Designing an antibody Fv against a Sulfurimonadaceae globin

An arginine projects from a loop in an otherwise mostly helical site on the target, a globin domain-containing protein from Sulfurimonadaceae. All structures and binding effects described here are computed rather than measured.

Target sequence: MIPEEHFKNLQKSAPKVAENIHEITERTFTLLFDAHPELKVLFKDVSREYPREFGSAVLALSSLIDRPDKLQLFAVKFKAMHPSVSPEAFGFMFEALLRAMKQVMGLKALPKAINAWDAAITHFREHYL

Starting design: VH: QVQLLESGAVLARPGTSVKISCKASGFTLTDYDIHWVKQRPGQGLEWIGGNIGDDGKTMYDPKFQGRVTITADTSTSTVFMELSSLRSEDTAVYYCARGDKARFDYWGQGTLVTVSS VL: DIQMTQSPSSLSASVGDRVTITCKASQDVYSKLSWYQQKPEKAPKSLIYYSWLLDDGVPSRFSGSGSGTDYTLTISSLQPEDFATYYCLQLFGSSVTFGGGTKVEIK

Predicted complex (target, then binder):
């Protein structure tokens, strides 16, 4: 479980992230491919179709972080839909996601919210991927 | 055990107001969204308003904007919905529901409001 | 504002039938879609959330699928207690919209 303060800040910020999820997702892949051009081959066609699934996973994380049983089911389904993506590649994607959240939400992204999303993503990566 | 207990049925005249209560037990009220849902006899479910947005600010469906006010008393763990300028089409059952994980997981039993001349 | 189109509005079925109900959103709701069962004179009951996750205590004959704008509730083998009205709900961002409902009646 992530610390209670992070959980509260995650829940408070989730609606705003949801409203911006399309642009956050598009920016995530831009940043990912800039940093890791070799991953572009894996995601080129999917980046047009994959943003919805990635965005759904991001939003599910905020909803399910306190239910390990449901988060595990979601993680298994998500990995099965992307069998060629290694845990390392998911790690790069999530690093790009945090940067994208900062960029899209601008200076009004409170550090408490970004730290909460970092904590949730780290927990997900360490225990489910 | 999570429970939402609504106040009793109301008979009201057109043009008056009604205020319905929803007492929460088994959870801390400020940790969850509380929403209100209308259902006319034989009709579907209709969202009225609830705590949505950046700070959990109350949002209302445009159809009800200006006639509905949702408030809470955290000391009694109770949420209220006040509907003013009552009309015959406001005759309905009104539910409160707890929002969690992008759905309404617990519902009150419903409050029947009857508006008649 | 996000519109939800639920179909069919009603259907008749027999015990043991496979039942499929659909909801279509006017825009992508990123799987923030839930399904409810309502019996006469009762409050709705949550069945499925996040498009496909069963809520606690819901029988495994219920399943959900879909993404983007198109979502489906399936009952694999209808039981007598499943005759009810079903609703979808989207709760994406700051928006909340119910589908119009599907009444499942005994044939």
């Amino acid at each position: 479980m992530i610390p209670e303060e992070h959980f509260k800040n995650l829940q408070k910020s989730a609606p705003k992230v949801a409203e911006n999820i399309h642009e956050i997702t598009e920016r995530t892949f831009t940043l990912l491919f800039d940093a890791h051009p070799e991953l572009k081959v894996l995601f080129k066609d999917v980046s047009r179709e994959y943003p919805r699934e990635f965005g759904s996973a991001v939003l599910a994380l905020s909803s399910l972080i306190d239910r390990p049983d449901k988060l595990q089911l979601f993680a298994v389904k998500f990995k099965a839909m992307h069998p060629s993506v290694s845990p390392e590649a998911f790690g790069f994607m999530f690093e790009a996601l945090l940067r994208a959240m900062k960029q899209v939400m601008g200076l009004k992204a409170l550090p408490k919210a970004i730290n909460a999303w970092d904590a949730a993503i780290t927990h997900f990566r360490e225990h489910y991927l | 055990q999570v429970q939402l207990l609504e106040s009793g049925a109301v008979l009201a005249r057109p043009g008056t107001s009604v205020k319905i209560s929803c007492k929460a037990s088994g959870f801390t009220l400020t940790d969850y969204d509380i929403h209100w849902v209308k259902q006319r006899p034989g009709q579907g479910l209709e969202w009225i308003g609830g705590n949505i947005g950046d700070d959990g600010k109350t949002m209302y469906d445009p159809k009800f904007q200006g006639r509905v006010t949702i408030t809470a008393d955290t000391s009694t763990s109770t949420v209220f919905m006040e509907l003013s300028s009552l009309r015959s089409e406001d005759t309905a059952v009104y539910y409160c529901a707890r929002g969690d994980k992008a759905r309404f997981d617990y519902w009150g039993q419903g409050t029947l409001v009857t508006v008649s001349s | 504002d996000i519109q939800m189109t639920q179909s069919p509005s009603s259907l008749s079925a027999s015990v043991g039938d496979r039942v499929t109900i659909t909801c279509k959103a006017s825009q992508d709701v990123y799987s923030k879609l839930s399904w409810y069962q309502q019996k006469p004179e009762k409050a709705p009951k949550s069945l499925i959330y996040y498009s496909w996750l069963l809520d606690d205590g819901v029988p495994s004959r219920f399943s959900g699928s879909g993404s983007g704008t198109d979502y489906t509730l399936t009952i694999s083998s209808l039981q007598p207690e499943d005759f009810a009205t079903y609703y979808c709900l989207q709760l994406f961002g700051s928006s909340v919209t119910f589908g119009g409902g599907t009444k499942v009646e005994i044939k």

HC and LC mark the binder's heavy and light chains, and residues without either label belong to the target. Numbering is sequential along each chain. Each variant is made from the incumbent, the best design so far.

1. How should the variant with LC S31H, LC Y50W and LC W52E rank against the starting design? Result: far below it in predicted binding. In CDR-L2, LC Y50 lies against S56, L59 and A60 and hydrogen bonds to the backbone of S56 and A60. LC W52 rests on L73, F74 and K77, while LC S31 in CDR-L1 only grazes S56. The variant has no reliable pose, but a larger ring may fit the helix poorly, and glutamate may be ill suited to the nonpolar L73 and F74.

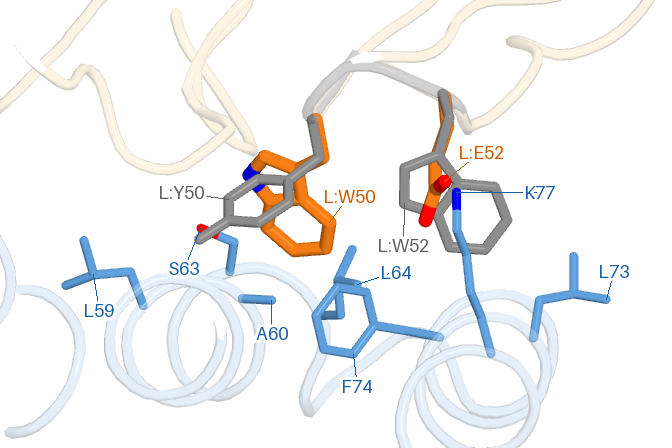
LC Y50W and LC W52E near L59, A60, L73, F74 and K77, with old side chains gray, new ones orange and target residues blue. Dashes in these pictures mark polar contacts in a single prediction; the discussion ignores those that don't recur across predictions.

2. Which binds more strongly, the incumbent or the variant with LC D28Q, LC K32N and LC Y50Q? Result: the incumbent, by a wide predicted margin. In CDR-L1, LC D28 forms a salt bridge with R52, and LC K32 brushes L59 and S63. The variant cannot be placed with confidence. Neutral amides can hydrogen bond, but they supply neither the charge facing R52 nor the broad ring of LC Y50, and either loss could matter.

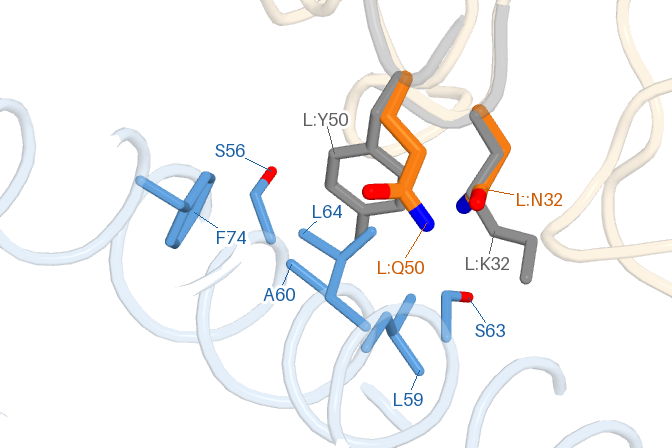
LC Y50Q and LC K32N with S56, L59, A60 and S63.

3. Is the variant with LC D28L, LC Y30K and LC Y49L a gain, a loss or neutral? Result: a large predicted loss. LC Y30 in CDR-L1 nestles among I21, R52, G55 and L59, with a backbone hydrogen bond to S56. The framework residue LC Y49 just reaches L64 and K70. No dependable pose emerges. Removing the acid at LC 28 while adding a lysine near R52 plausibly turns attraction into repulsion, besides giving up aromatic packing.

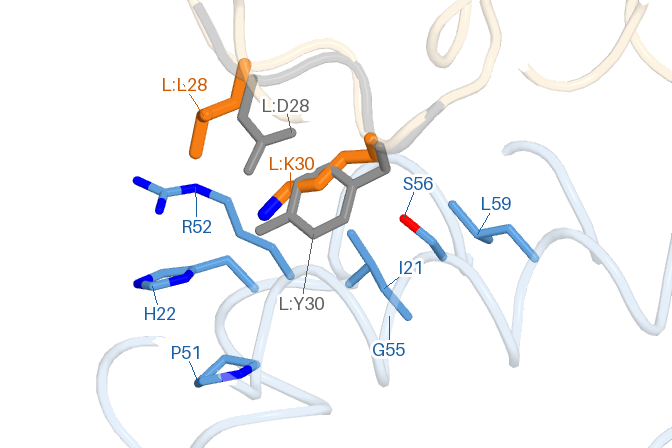
LC Y30K and LC D28L with I21, R52, G55 and L59.

4. Is the variant with LC K32R, LC Y50G and LC S94N an improvement or a regression? Result: a severe predicted regression. Glycine leaves nothing to cover S56, L59 and A60 in place of LC Y50. The other edits alter a light contact with L59 and S63, and the CDR-L3 serine that hydrogen bonds to E19. The missing ring is a likely cause, though the new pose is uncertain and the edits cannot be separated.

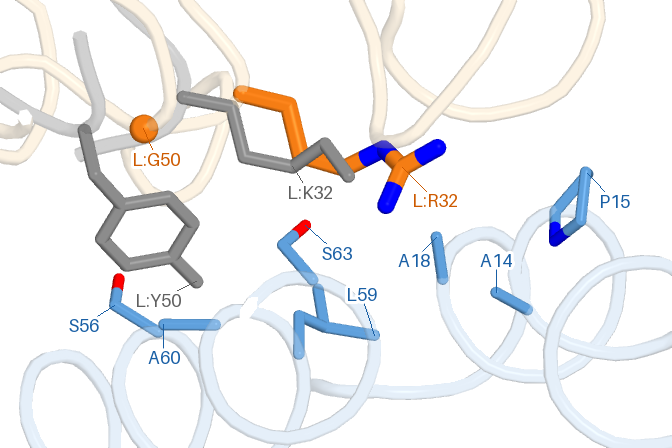
LC Y50G and LC K32R with S56, L59, A60 and S63.

5. Is there any binding benefit from HC K101R, HC A102V and LC W52F? Result: yes, a predicted benefit, and this variant becomes the incumbent. In CDR-H3, HC R101 keeps the lysine's salt bridge to D66 but not its packing on S63 and R67, and it sits near the like charge of R67. HC V102 meets S63, where alanine had no steady contact. The smaller LC F52 retains F74 and K77, though not L73 in this pose. Elsewhere, R67 switches its salt bridge from LC D56 to HC D100, LC D56 is no longer close to the like-charged D69, LC Y49 settles on K70, and HC D54 loses its bridge to K16. Added packing and better charge pairing may both contribute.

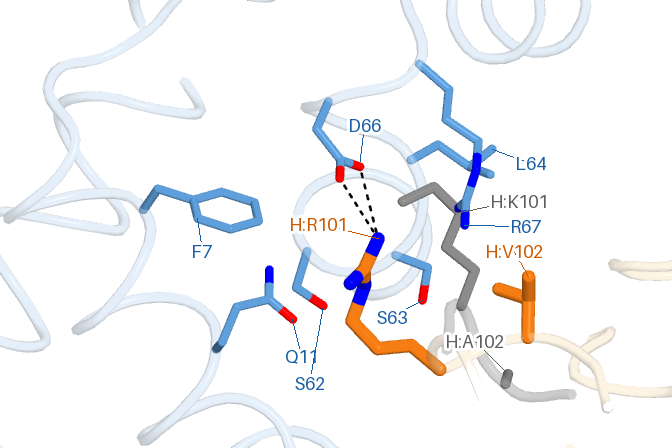
HC K101R and HC A102V with Q11, S63, D66 and R67.

6. Where should the variant with HC F104L and LC S31G rank? Result: above the incumbent in predicted binding, so both edits carry forward. HC 104 in CDR-H3 makes no steady target contact before or after, and LC 31 still only skims S56. The neighbouring LC Y30, however, now packs against S56. Glycine may let the loop settle closer, though an indirect effect of the leucine is also possible.

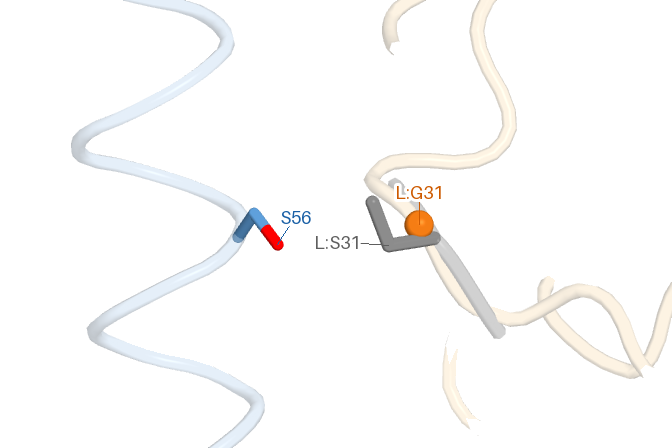
LC S31G beside S56.

7. Which binds more strongly, the variant with HC D55N and LC F92R or the incumbent? Result: the incumbent is predicted to be far stronger. LC F92 in CDR-L3 covers the nonpolar patch of A18, I21 and L59, whereas HC D55 in CDR-H2 has no steady partner on the target. The variant yields no trustworthy pose. Putting a charged group on that patch seems the likelier problem.

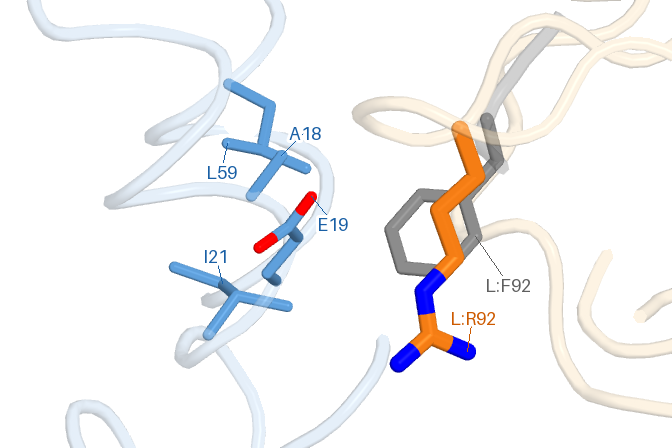
LC F92R with A18, E19, I21 and L59.

8. Do HC G53A, HC G99D and LC V96P amount to a gain, a loss or no change? Result: a predicted gain, giving a new incumbent. HC G53 in CDR-H2 had a glancing contact with P15, and none of the new residues touches the target steadily, so their contacts do not explain the result. Replacing glycines and adding proline generally restricts a backbone, which might steady CDR-H2, CDR-H3 or CDR-L3.

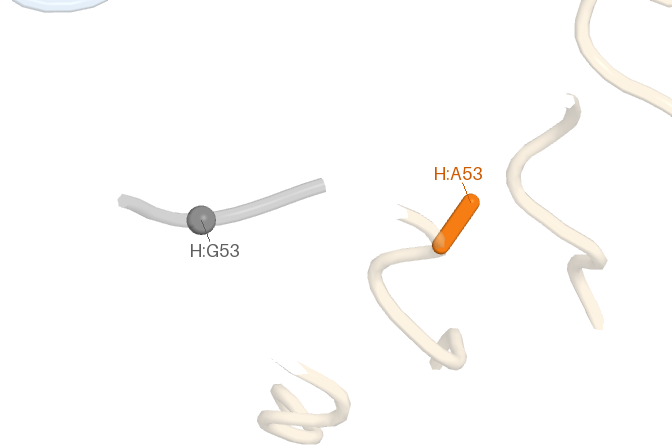
HC G53A, with no target residue near enough to be drawn.

9. Is the variant with HC R103Y and LC F52W an improvement or a regression? Result: a large computed regression. HC Y103 in CDR-H3 trades a positive charge near R67 for a hydrogen bond to K70, which looks favourable. Yet LC W52 holds only K77, giving up L73 and F74. HC R101 also loses its hydrogen bond to Q11, LC Y30 leaves R52, and LC Y50 leaves S63. New packing of HC V102 on L64 and LC Y30 on H22 apparently fails to compensate.

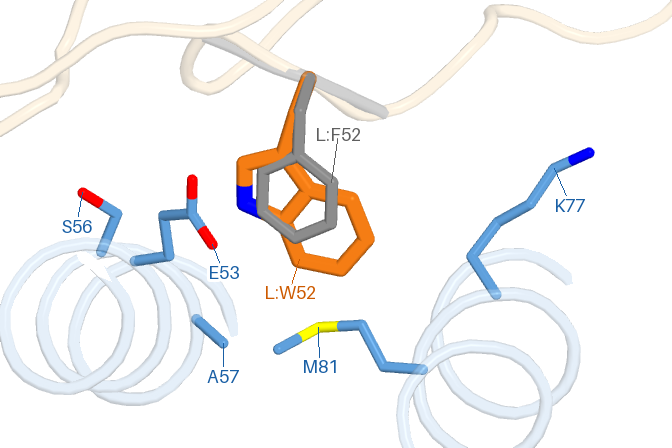
LC F52W with E53, S56, A57, K77 and M81.

10. Is there any binding benefit from HC D100R and LC Y30W? Result: none, and the pair is predicted to be a major liability. HC D100 holds R67 through a salt bridge and a backbone hydrogen bond, so reversing its charge probably repels that arginine. Tryptophan may also crowd the space that LC Y30 fills against I21, G55 and L59. Without a reliable pose, both remain inferences.

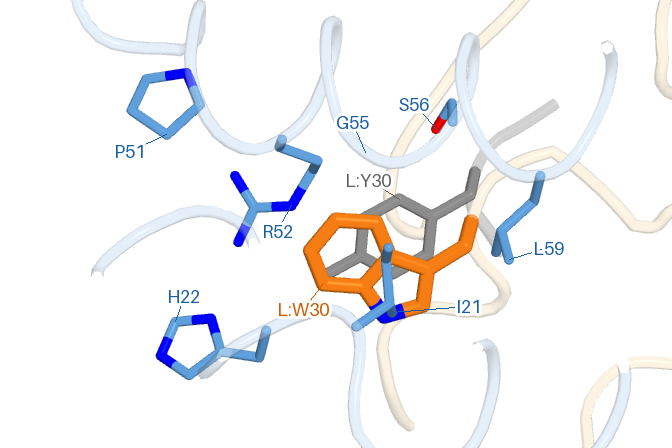
LC Y30W with I21, R52, G55, S56 and L59.

11. How should the variant with LC F52P and LC L53F rank? Result: below the incumbent in modelled binding. LC F53 keeps the leucine's contacts with L64, K70 and L73, but LC P52 lets go of L73, F74 and K77. The hydrogen bonds from HC R101 to Q11 and LC Y30 to S56 disappear, as does LC Y49's packing on K70. Proline may cost both the ring's coverage and the shape of CDR-L2.

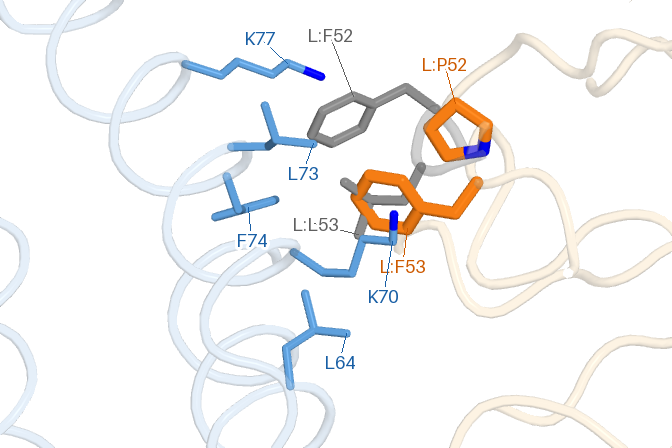
LC L53F and LC F52P with L64, K70, L73, F74 and K77.

12. Which is the stronger binder, the incumbent or the variant with HC V102S, LC Y30R and LC L53F? Result: the incumbent, by a large computed margin. The variant's position is unresolved. Serine offers S63 less packing surface than valine, and the residue facing L64, K70 and L73 is again enlarged. Arginine at LC 30, like the earlier lysine, may suit neither the positive R52 nor the nonpolar I21 and L59.

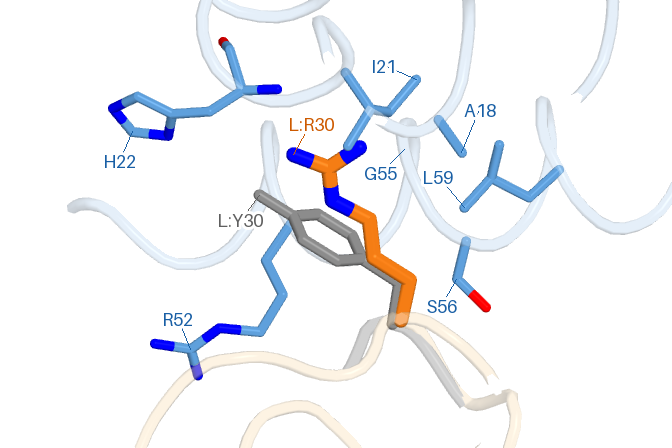
LC Y30R with I21, H22, R52 and L59.

13. Is the variant with LC D28S and LC L53T a gain, a loss or neutral? Result: a heavy predicted loss. No convincing pose is found. Serine cannot replace the salt bridge to R52, and the shorter, more polar threonine probably covers L64, K70 and L73 less well than leucine. Either edit could be responsible.

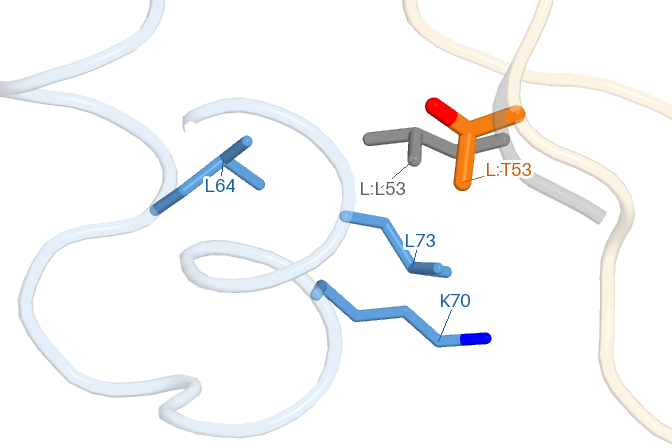
LC L53T with L64, K70 and L73.

14. Are HC R101H, LC S51A and LC F52W together an improvement or a regression? Result: a steep predicted regression. HC R101 bridges to D66 and both packs against and hydrogen bonds to Q11, whereas the shorter, mostly neutral histidine merely grazes Q11 and S63. LC 51 loses a faint contact with K77, and LC Y50 comes away from S63. Here LC W52 keeps L73, F74 and K77, which points toward the lost arginine without isolating it.

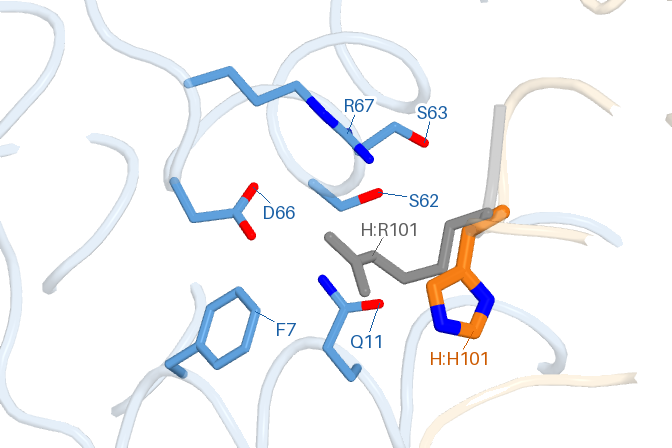
HC R101H with Q11, S63, D66 and R67.

The best design overall is variant 8, predicted to bind far better than the start. It carries HC G53A, HC G99D, HC K101R, HC A102V and HC F104L, together with LC S31G, LC W52F and LC V96P.

Final design: VH: QVQLLESGAVLARPGTSVKISCKASGFTLTDYDIHWVKQRPGQGLEWIGGNIADDGKTMYDPKFQGRVTITADTSTSTVFMELSSLRSEDTAVYYCARDDRVRLDYWGQGTLVTVSS VL: DIQMTQSPSSLSASVGDRVTITCKASQDVYGKLSWYQQKPEKAPKSLIYYSFLLDDGVPSRFSGSGSGTDYTLTISSLQPEDFATYYCLQLFGSSPTFGGGTKVEIK

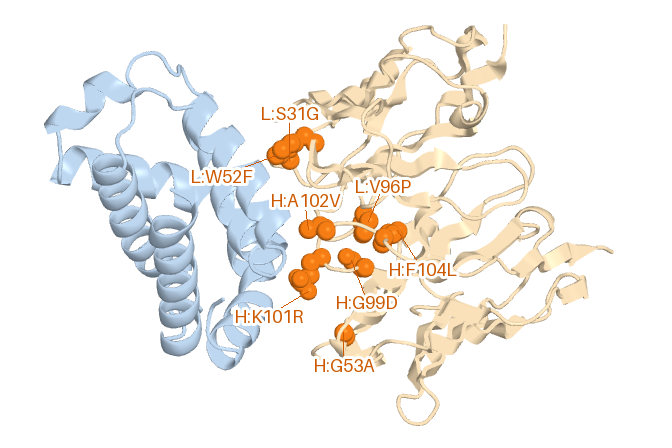
The whole final complex, with the target pale blue, the binder pale orange and side chains that differ from the start as orange spheres.

What does this target want from a binder? Since the edits came in groups, preferences at single positions are inferred. The predictions favor an aromatic and nonpolar light-chain surface across the helices: LC Y30 against I21, R52 and L59, LC Y50 hydrogen bonded to the backbone at S56 and A60, LC F92 on A18, I21 and L59, and LC F52 and LC L53 over the patch around L73. Around this surface they favor complementary charges, with acids at LC 28, LC 56 and HC 100 facing R52, K70 and R67 respectively, and a long basic side chain at HC 101 reaching D66 and Q11. Beside it, a compact nonpolar HC V102 meets S63.

The predictions disfavor variants that put charges on the nonpolar patches, remove the salt bridges to R52 or D66, or reverse the charge at HC 100. Larger rings are no shortcut either: every variant that introduces tryptophan at LC 30, LC 50 or LC 52 is predicted to bind much more weakly.